# Side-chain changes at the interface of a nanobody and a UPF0235 protein

The target is the UPF0235 protein DCR17_03135 from Verrucomicrobiota, or possibly one domain of it: MRETPKGIVISIKIQPGASREECVGLQAEALKIRVTAPPVDSAANKALIKFLSKKIRIPKSHVTIIKGDTSRHKQILLAGLKPADLDPFFLKSCAS

The starting binder is a nanobody of 112 residues: EVQLVESGGGLVQAGGSLRLSCVASGITVRDSALAWYRQPPGNERDWVATIVGSLTMYADSVKGRFTVSRDNAKNTLYLQMNSLEPEDTATYYCWDYETKIWGQGTLVTVSS

Structure prediction before any mutation:
């Protein structure tokens, strides 16, 4: 996770086509996130943005894929956040 | 009442190592989302590391050099700092995500 003037940047690895949406923890320094959307780039990306927006409690417009648009390994900008603003319940849900 | 008490700071030469401790009371370190922050002289507090369960996250500037850990039996959070640089000079604080409580800080000075 990296702090920038625009917000925080997190690395994620997306797993589409899962039975439920969840954060599964850290894998190779990326948060592994399962989504139910099929493995079609636009559908999976949309599901990821919605999931993060809901779990972190920020608007979808503040969740931007800045790298890896067509890759399972993505970098996500969470606009206007600092590391201290991360929801402890989201963090705990990712811990396993 | 929740309290966080940092210790282990001091003067160390560049390239050296130091281990910071944060003893908690009023919360259970095992079940908590906790962080280390640092405030360089004359600057804002910067995030250093977060630990929750098996999840650990680090600022890019400390990745590979610093390790956050805990001892649940002692209810204590640790920061192992290796390969220290003068830019690591700061007051180091531990912080709890849920209660928003800060410790009083421990000063680390890295000399060349």
């Amino acid at each position: 996770m990296r702090e920038t003037p625009k917000g925080i940047v997190i690395s994620i690895k997306i797993q589409p086509g899962a039975s439920r949406e969840e954060c599964v923890g850290l894998q190779a320094e990326a948060l592994k996130i399962r989504v139910t959307a099929p493995p079609v780039d636009s559908a999976a990306n949309k599901a990821l943005i919605k999931f993060l927006s809901k779990k972190i409690r920020i608007p979808k417009s503040h969740v931007t894929i800045i790298k890896g648009d067509t890759s399972r390994h993505k970098q996500i900008l969470l606009a206007g956040l600092k590391p201290a603003d991360l929801d402890p319940f989201f963090l705990k849900s990712c811990a396993s | 009442e929740v309290q966080l008490v940092e210790s282990g700071g001091g003067l160390v030469q560049a390239g050296g190592s130091l281990r910071l401790s944060c003893v908690a009371s009023g919360i259970t370190v095992r079940d908590s989302a906790l962080a280390w922050y640092r405030q360089p002289p004359g600057n804002e507090r910067d995030w250093v590391a977060t630990i929750v369960g098996s999840l650990t996250m680090y600022a890019d500037s400390v990745k590979g050099r610093f390790t956050v850990s805990r001892d649940n039996a002692k209810n204590t959070l640790y920061l192992q700092m290796n390969s220290l640089e003068p830019e690591d000079t700061a007051t180091y604080y531990c912080w709890d995500y849920e209660t928003k409580i800060w410790g009083q800080g421990t000063l680390v000075t890295v000399s060349s």

Residues are numbered sequentially along each chain, without an antibody scheme. Every complex described here is a computed model, and every outcome is a prediction drawn from such models rather than a measurement.

The site centres on a largely helical stretch near the target's C-terminus, from Pro83 to Ser96, together with Met1, Arg2, Leu26 and Glu29. The binder's CDR3 loop covers target Pro83, Ala84 and Pro88, its CDR2 loop lies against target Leu26 and Ala95, and all three of its CDR loops reach target Lys92. From the binder's framework, Trp47 rests on target Met1 and Pro83, while Asp60 and Lys63 form salt bridges with target Arg2 and Glu29, respectively.

Each candidate is made from, and compared with, the baseline, meaning the most favorable design up to that point.

## 1. G53N and L55A

In the starting binder's CDR2, Gly53 grazes target Ala95, and Leu55 rests against target Leu26 and Ala95. With asparagine and alanine in their places, predicted affinity falls sharply. No reliable binding arrangement emerges. The loop may need the flexibility of glycine, but the two changes cannot be separated.

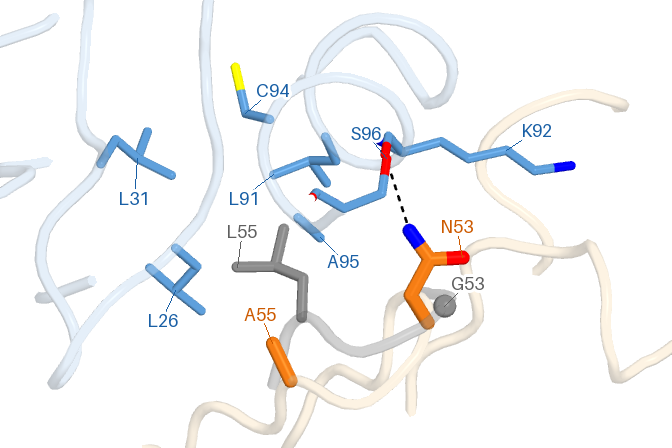
G53N and L55A near target Leu26, Lys92 and Ala95, with old side chains in gray, new ones in orange and target residues in blue. In every panel, a dashed line is a polar contact in that particular model; the text counts only contacts that most of the models share.

## 2. L55F and E98W

Aromatic rings replace binder Leu55, which contacts target Leu26 and Ala95, and CDR3 Glu98, which lies on target Pro88 and forms a salt bridge with Lys92. The result is a large predicted loss, with the binder's placement uncertain. Tryptophan cannot pair its charge with lysine as glutamate does, being neutral, and either ring may be too bulky.

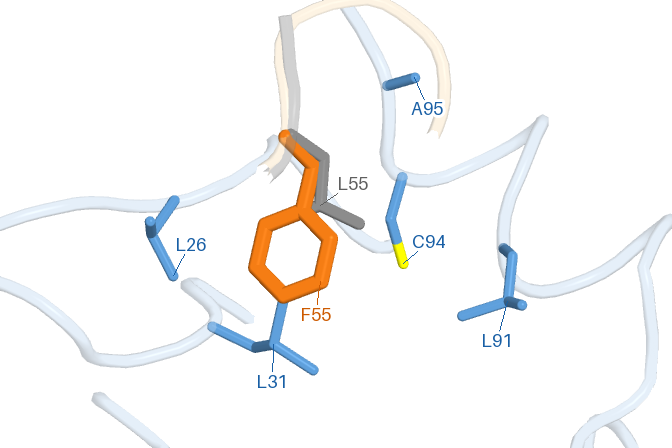
L55F, overlaid on the baseline's pose, near target Leu26, Leu91 and Ala95.

## 3. S54E and L55A

Binder Ser54, hydrogen-bonded to the backbone of target Ser96, becomes glutamate, while Leu55, against target Leu26 and Ala95, becomes alanine. The pair is predicted to be severely damaging and yields no dependable complex. Glutamate cannot donate a hydrogen bond as serine can, and its charge may suit the end of the target chain poorly.

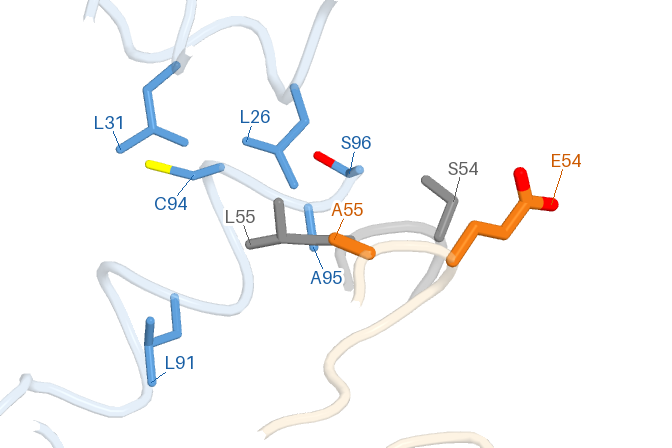
S54E and L55A beside target Leu26, Ala95 and Ser96.

## 4. D31T and Y58F

Asp31 in CDR1, which makes a backbone hydrogen bond with target Lys92, becomes threonine. Tyr58 in CDR2, in marginal contact with target Met1, becomes phenylalanine. Predicted affinity rises, and this candidate becomes the baseline.

Binder Thr31 only brushes target Lys92, and Phe58 remains as peripheral as the tyrosine, so the contacts do not explain the gain. Neither change can be credited alone.

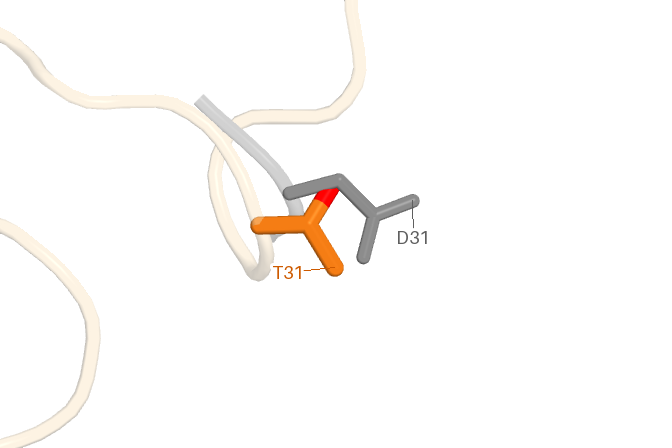
D31T, with no target residue near enough to be drawn.

## 5. V52Y and G53A

This candidate enlarges two CDR2 neighbors: Val52, seated against target Leu91, Lys92 and Ala95, and Gly53, which just reaches that alanine. A steep fall in predicted affinity follows, and the binding geometry is unresolved. A space that suits compact valine may not admit tyrosine, and the loss of glycine could also strain the loop.

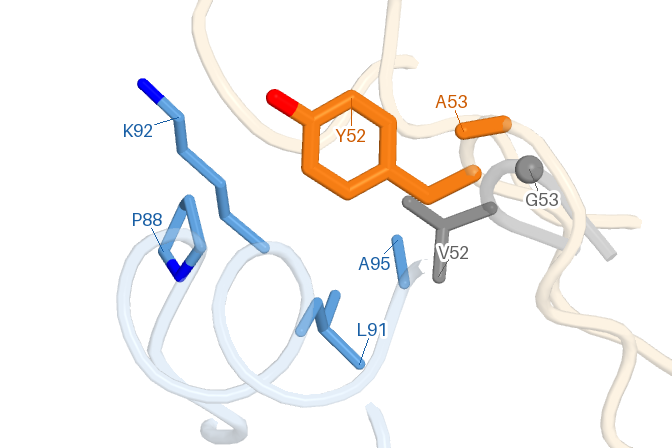
V52Y and G53A facing target Pro88, Leu91, Lys92 and Ala95.

## 6. L55R and Y97R

Arginine replaces both binder Leu55, next to target Leu26 and Ala95, and Tyr97 in CDR3. The tyrosine hydrogen-bonds to the backbone of target Pro83 and lies across Pro83, Ala84, Pro88 and Leu91. The predicted loss is large, and no trustworthy arrangement is found. Both changes bring charge to largely nonpolar surfaces, which probably offer little compensation for stripping water from arginine.

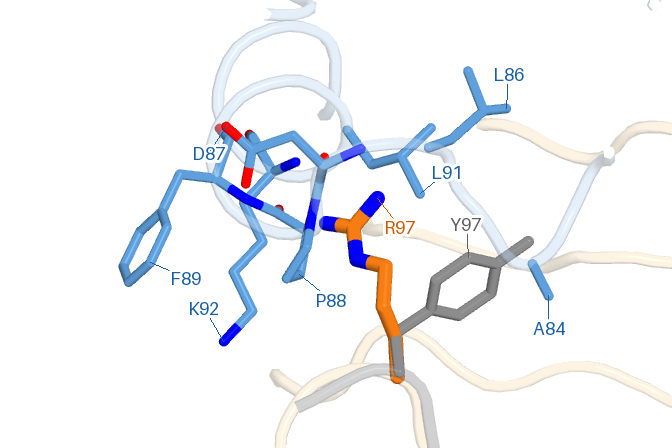
Y97R, superimposed on the baseline's pose, near target Ala84, Pro88 and Leu91.

## 7. G53K and L55A

Binder Gly53, at the edge of target Ala95, becomes lysine, and Leu55, on target Leu26 and Ala95, becomes alanine. Predicted affinity falls far below that of the baseline.

Binder Lys53 hydrogen-bonds to the backbone of target Lys92 and Ala95 and leans on Ala95 and Ser96, while binder Ala55 retains contact with target Leu26. Added contacts thus do not ensure a predicted gain. They may cost too much in loop strain or in immobilizing a long, charged side chain.

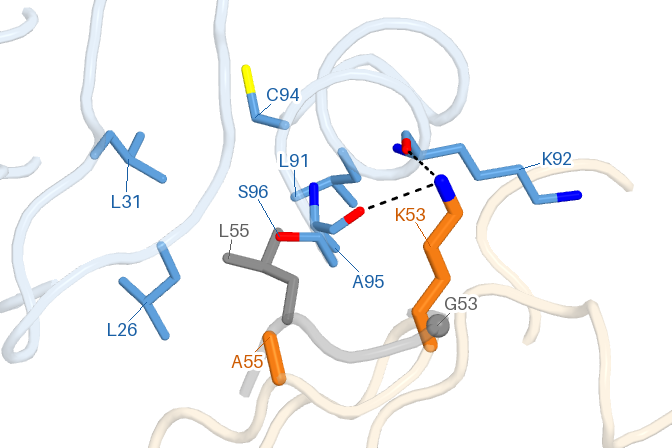
G53K and L55A with target Leu26, Lys92, Ala95 and Ser96.

## 8. S54Y and K100G

In the baseline, binder Ser54 only skims target Ala95, and Lys100 in CDR3 scarcely meets target Ala84. Changing them to tyrosine and glycine is predicted to be highly damaging and leaves the complex poorly defined. Such light contacts do not explain the loss, although crowding in CDR2 or a loosened CDR3 might.

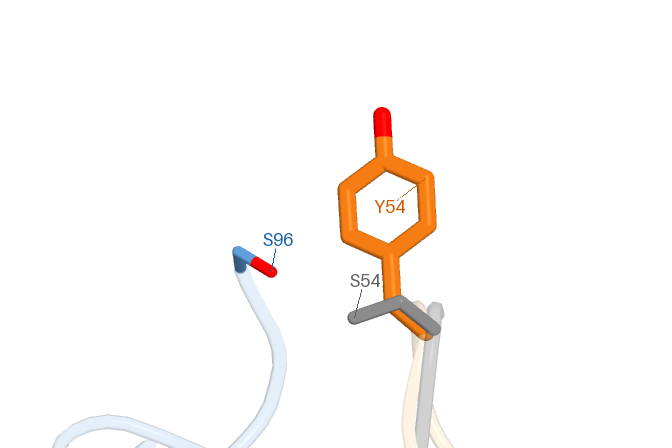
S54Y, placed on the baseline's pose, beside target Ser96.

## 9. M57K and Y97R

Met57 in CDR2, which rests on target Met1, becomes lysine. Binder Tyr97, bonded to the backbone of target Pro83 and covering Ala84, Pro88 and Leu91, becomes arginine. Predicted affinity falls steeply, with no reliable placement of the binder. As in candidate 6, exchanging nonpolar packing for positive charge is a plausible cause.

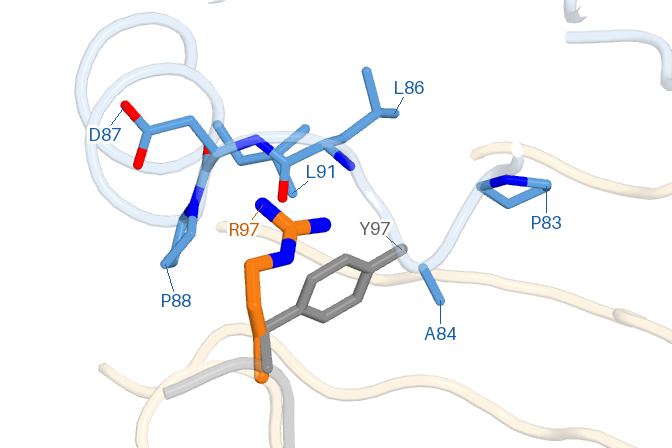
Y97R, overlaid on the baseline's pose, among target Pro83, Ala84, Pro88 and Leu91.

## 10. A33V and L55I

Ala33 in CDR1, which only lightly meets target Pro88, Leu91 and Lys92, becomes valine. Binder Leu55, against target Leu26 and Ala95, becomes its isomer isoleucine. The pair gives a predicted gain, and both changes enter the baseline.

Binder Val33 now sits snugly against the residues that alanine only approached, and Ile55 adds target Gly25 and Cys94 to the contacts of leucine. The hydrogen bond from binder Tyr37 to the backbone of target Ala84 disappears. Closer nonpolar packing probably outweighs that loss, though the share of each change is unknown.

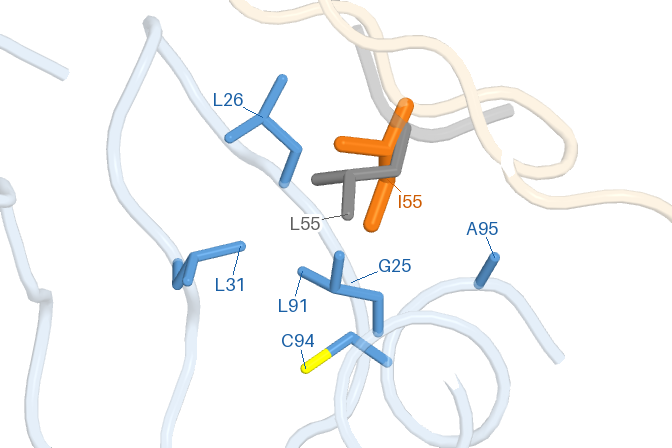
L55I beside target Gly25, Leu26, Cys94 and Ala95.

## 11. V33M and V52M

Methionine replaces two binder valines: Val33, against target Pro88, Leu91 and Lys92, and Val52, against target Leu91, Lys92 and Ala95. A large predicted loss results, and the new contacts cannot be assigned. Both positions face the same stretch of helix, where two longer side chains may compete for room.

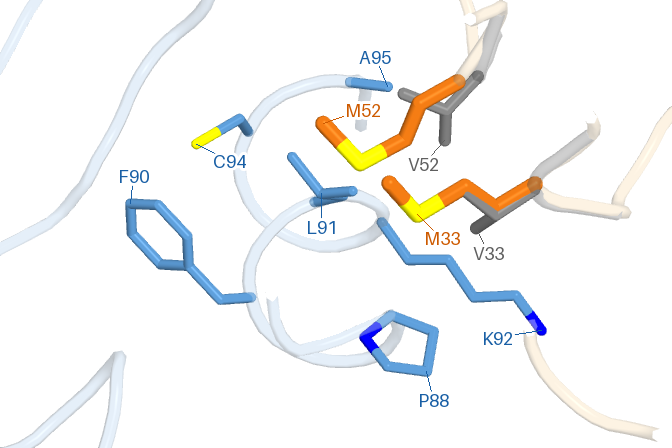
V33M and V52M, set on the baseline's pose, near target Pro88, Leu91, Lys92 and Ala95.

## 12. V52M and Y97W

Binder Val52, on target Leu91, Lys92 and Ala95, becomes methionine, while Tyr97, hydrogen-bonded to target Pro83 within the patch around Pro88, becomes tryptophan. The combination is predicted to be strongly damaging, and no credible complex forms in the model. Both replacements are hydrophobic, which suggests that shape, or the tyrosine hydroxyl, matters beyond nonpolar character.

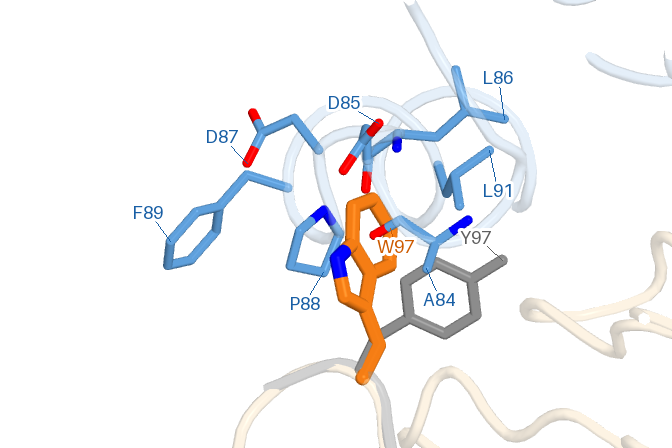
Y97W, superimposed on the baseline's pose, near target Ala84, Pro88 and Leu91.

## 13. I55S and Y97P

Serine replaces binder Ile55, which contacts target Gly25, Leu26, Cys94 and Ala95, and proline replaces Tyr97, which spans target Pro83, Ala84, Pro88 and Leu91. Predicted affinity falls heavily, leaving the binder's orientation in doubt. Proline lacks both the aromatic ring and the hydroxyl and may distort CDR3, while polar serine may add to the cost.

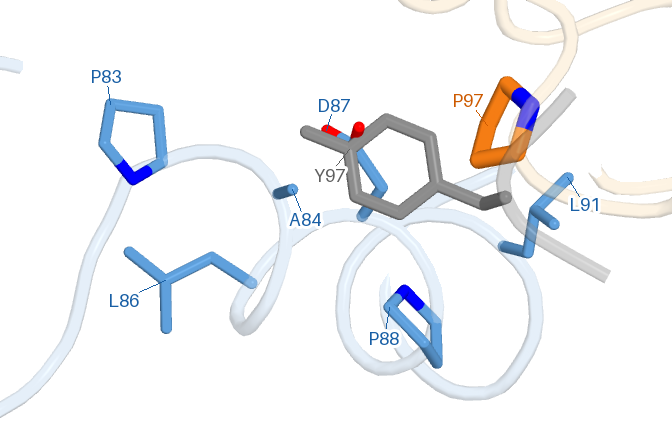
Y97P facing target Pro83, Ala84, Pro88 and Leu91.

## 14. F58L and Y97F

Binder Phe58, in glancing contact with target Met1, becomes leucine, and Tyr97, hydrogen-bonded to the backbone of target Pro83, becomes phenylalanine. The candidate shows a large predicted loss and no well-defined interface. Because phenylalanine keeps the ring and lacks only the hydroxyl, the hydrogen bond may be important. Leu58 could, however, disturb the binder's own packing.

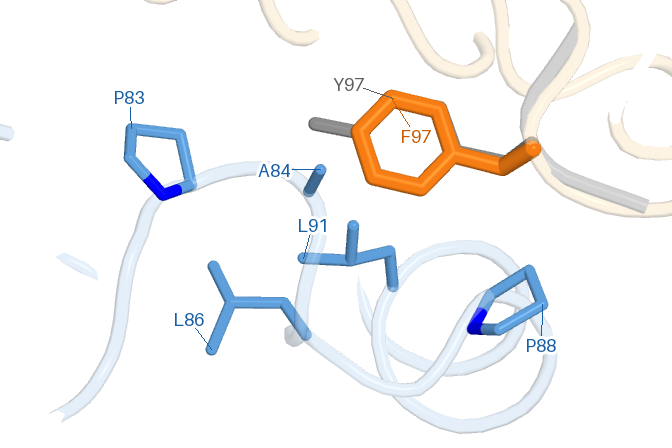
Y97F near target Pro83, Ala84, Leu86 and Pro88.

## 15. T56Q and Y97Q

Glutamine replaces both Thr56 in CDR2, which grazes target Leu26, and binder Tyr97, which bonds to target Pro83 and covers Ala84, Pro88 and Leu91. These changes are predicted to be very damaging, and the modelled geometry is unreliable. Glutamine can donate a hydrogen bond, but probably cannot match the reach and broad packing face of tyrosine.

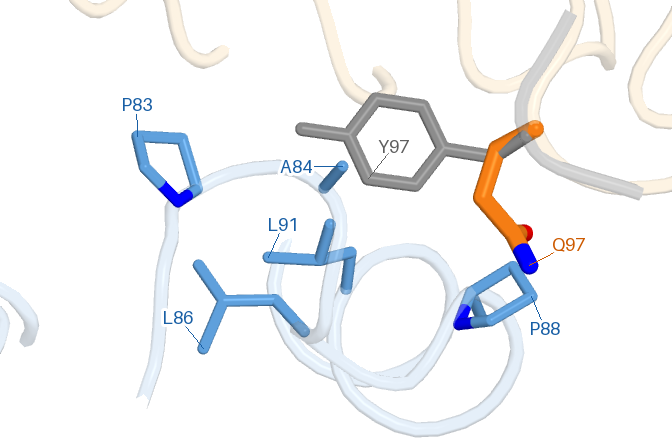
Y97Q, placed on the baseline's pose, among target Pro83, Ala84, Pro88 and Leu91.

## 16. G53L and M57Q

Binder Gly53, just within reach of target Ala95, becomes leucine, and Met57, lying on target Met1, becomes glutamine. Predicted affinity falls sharply, without a settled binding arrangement. Leucine may restrict the CDR2 turn, and a polar amide is probably a poorer partner for the target's methionine.

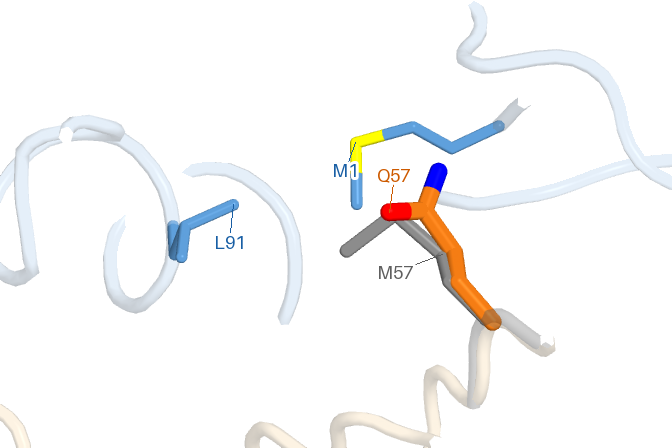
M57Q, overlaid on the baseline's pose, near target Met1 and Leu91.

## 17. I55F and M57V

Phenylalanine replaces binder Ile55 against target Gly25, Leu26, Cys94 and Ala95, and valine replaces binder Met57 against target Met1. The predicted loss is large, and the interface cannot be modelled with confidence. Together with candidate 2, this suggests limited room for a ring at position 55, although valine may also be too short to reach the target.

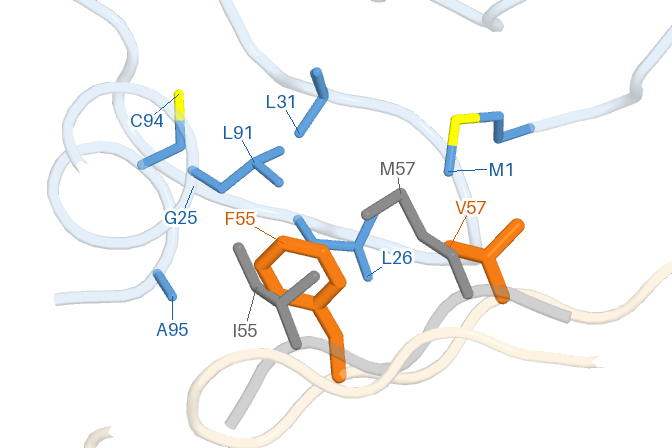
I55F and M57V with target Met1, Leu26, Cys94 and Ala95.

## 18. G53P and F58P

Binder Gly53 and Phe58 make only faint contact with target Ala95 and Met1, respectively. With proline at both positions, predicted affinity falls greatly, and no dependable complex emerges. The likely cause lies within the binder, since proline restricts backbone angles and removes a backbone hydrogen-bond donor.

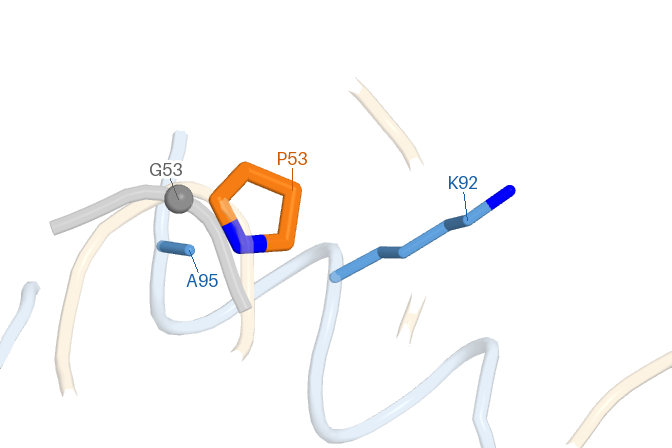
G53P, set on the baseline's pose, beside target Lys92 and Ala95.

## 19. T31D and I55A

Binder Thr31, which brushes target Lys92, reverts to aspartate, and Ile55, against target Gly25, Leu26, Cys94 and Ala95, becomes alanine. The pair is predicted to be advantageous and is carried forward.

Binder Asp31 recovers the backbone hydrogen bond with target Lys92, while Ala55 touches only target Leu26. Elsewhere, binder Met57 gains contact with target Glu29 and binder Glu98 with target Phe89, whereas binder Val33 and Tyr97 no longer press on target Leu91. The smaller side chain may let the binder settle differently, and aspartate may complement the nearby lysine. The losses in candidates 1, 3 and 7, which also contain Ala55, may therefore stem from their changes at positions 53 and 54, although the backgrounds differ.

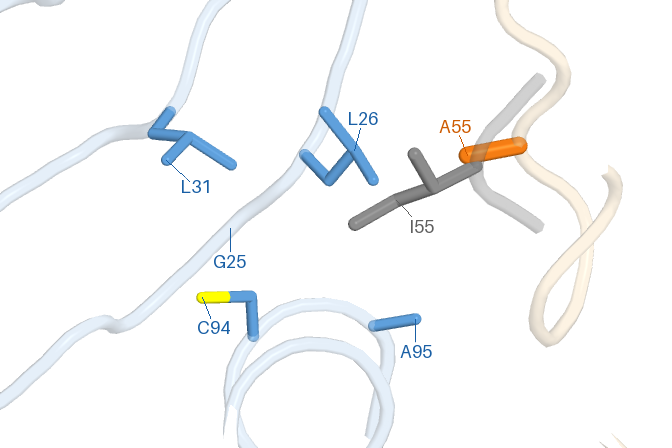
I55A near target Gly25, Leu26, Cys94 and Ala95.

## What the target favors

Candidate 19 is the best design overall, with a large predicted gain over the start from the net changes A33V, L55A and Y58F.

Its sequence is: EVQLVESGGGLVQAGGSLRLSCVASGITVRDSVLAWYRQPPGNERDWVATIVGSATMFADSVKGRFTVSRDNAKNTLYLQMNSLEPEDTATYYCWDYETKIWGQGTLVTVSS

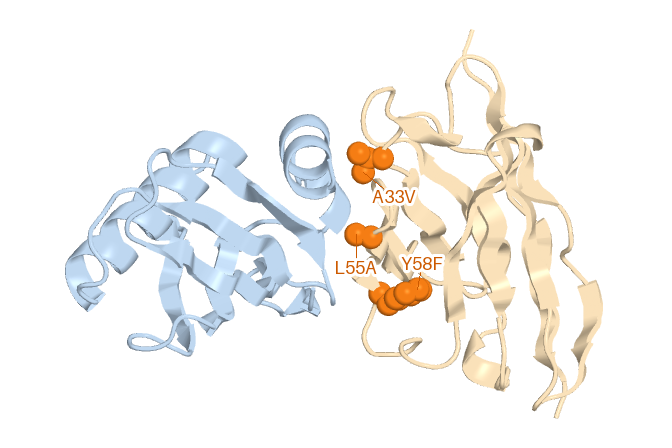
The whole final complex, with the target in pale blue, the binder in pale orange and the side chains that differ from the start as orange spheres.

The predictions favor compact nonpolar side chains against the target's helical stretch, with binder Val33 at target Pro88 and Lys92 and binder Val52 at target Leu91, Lys92 and Ala95. In CDR3 they favor Tyr97, which offers both a packing ring and a hydrogen bond to target Pro83, and an acidic residue at position 98 to pair with target Lys92. Binder position 55 accepts an aliphatic side chain as small as alanine beside target Leu26, while binder Met57 supplies a long nonpolar partner for target Met1. Binder Trp47, Asp60, Lys63 and Trp95 also carry the modelled interface, but are never varied.

The predictions disfavor replacing binder Gly53 or Tyr97, enlarging Val52 or Ser54, putting a ring at position 55, and bringing positive charge to the nonpolar patches. Because every candidate combines two changes, these preferences are inferences, best supported at Gly53 and Tyr97, where chemically varied replacements all accompany large predicted losses.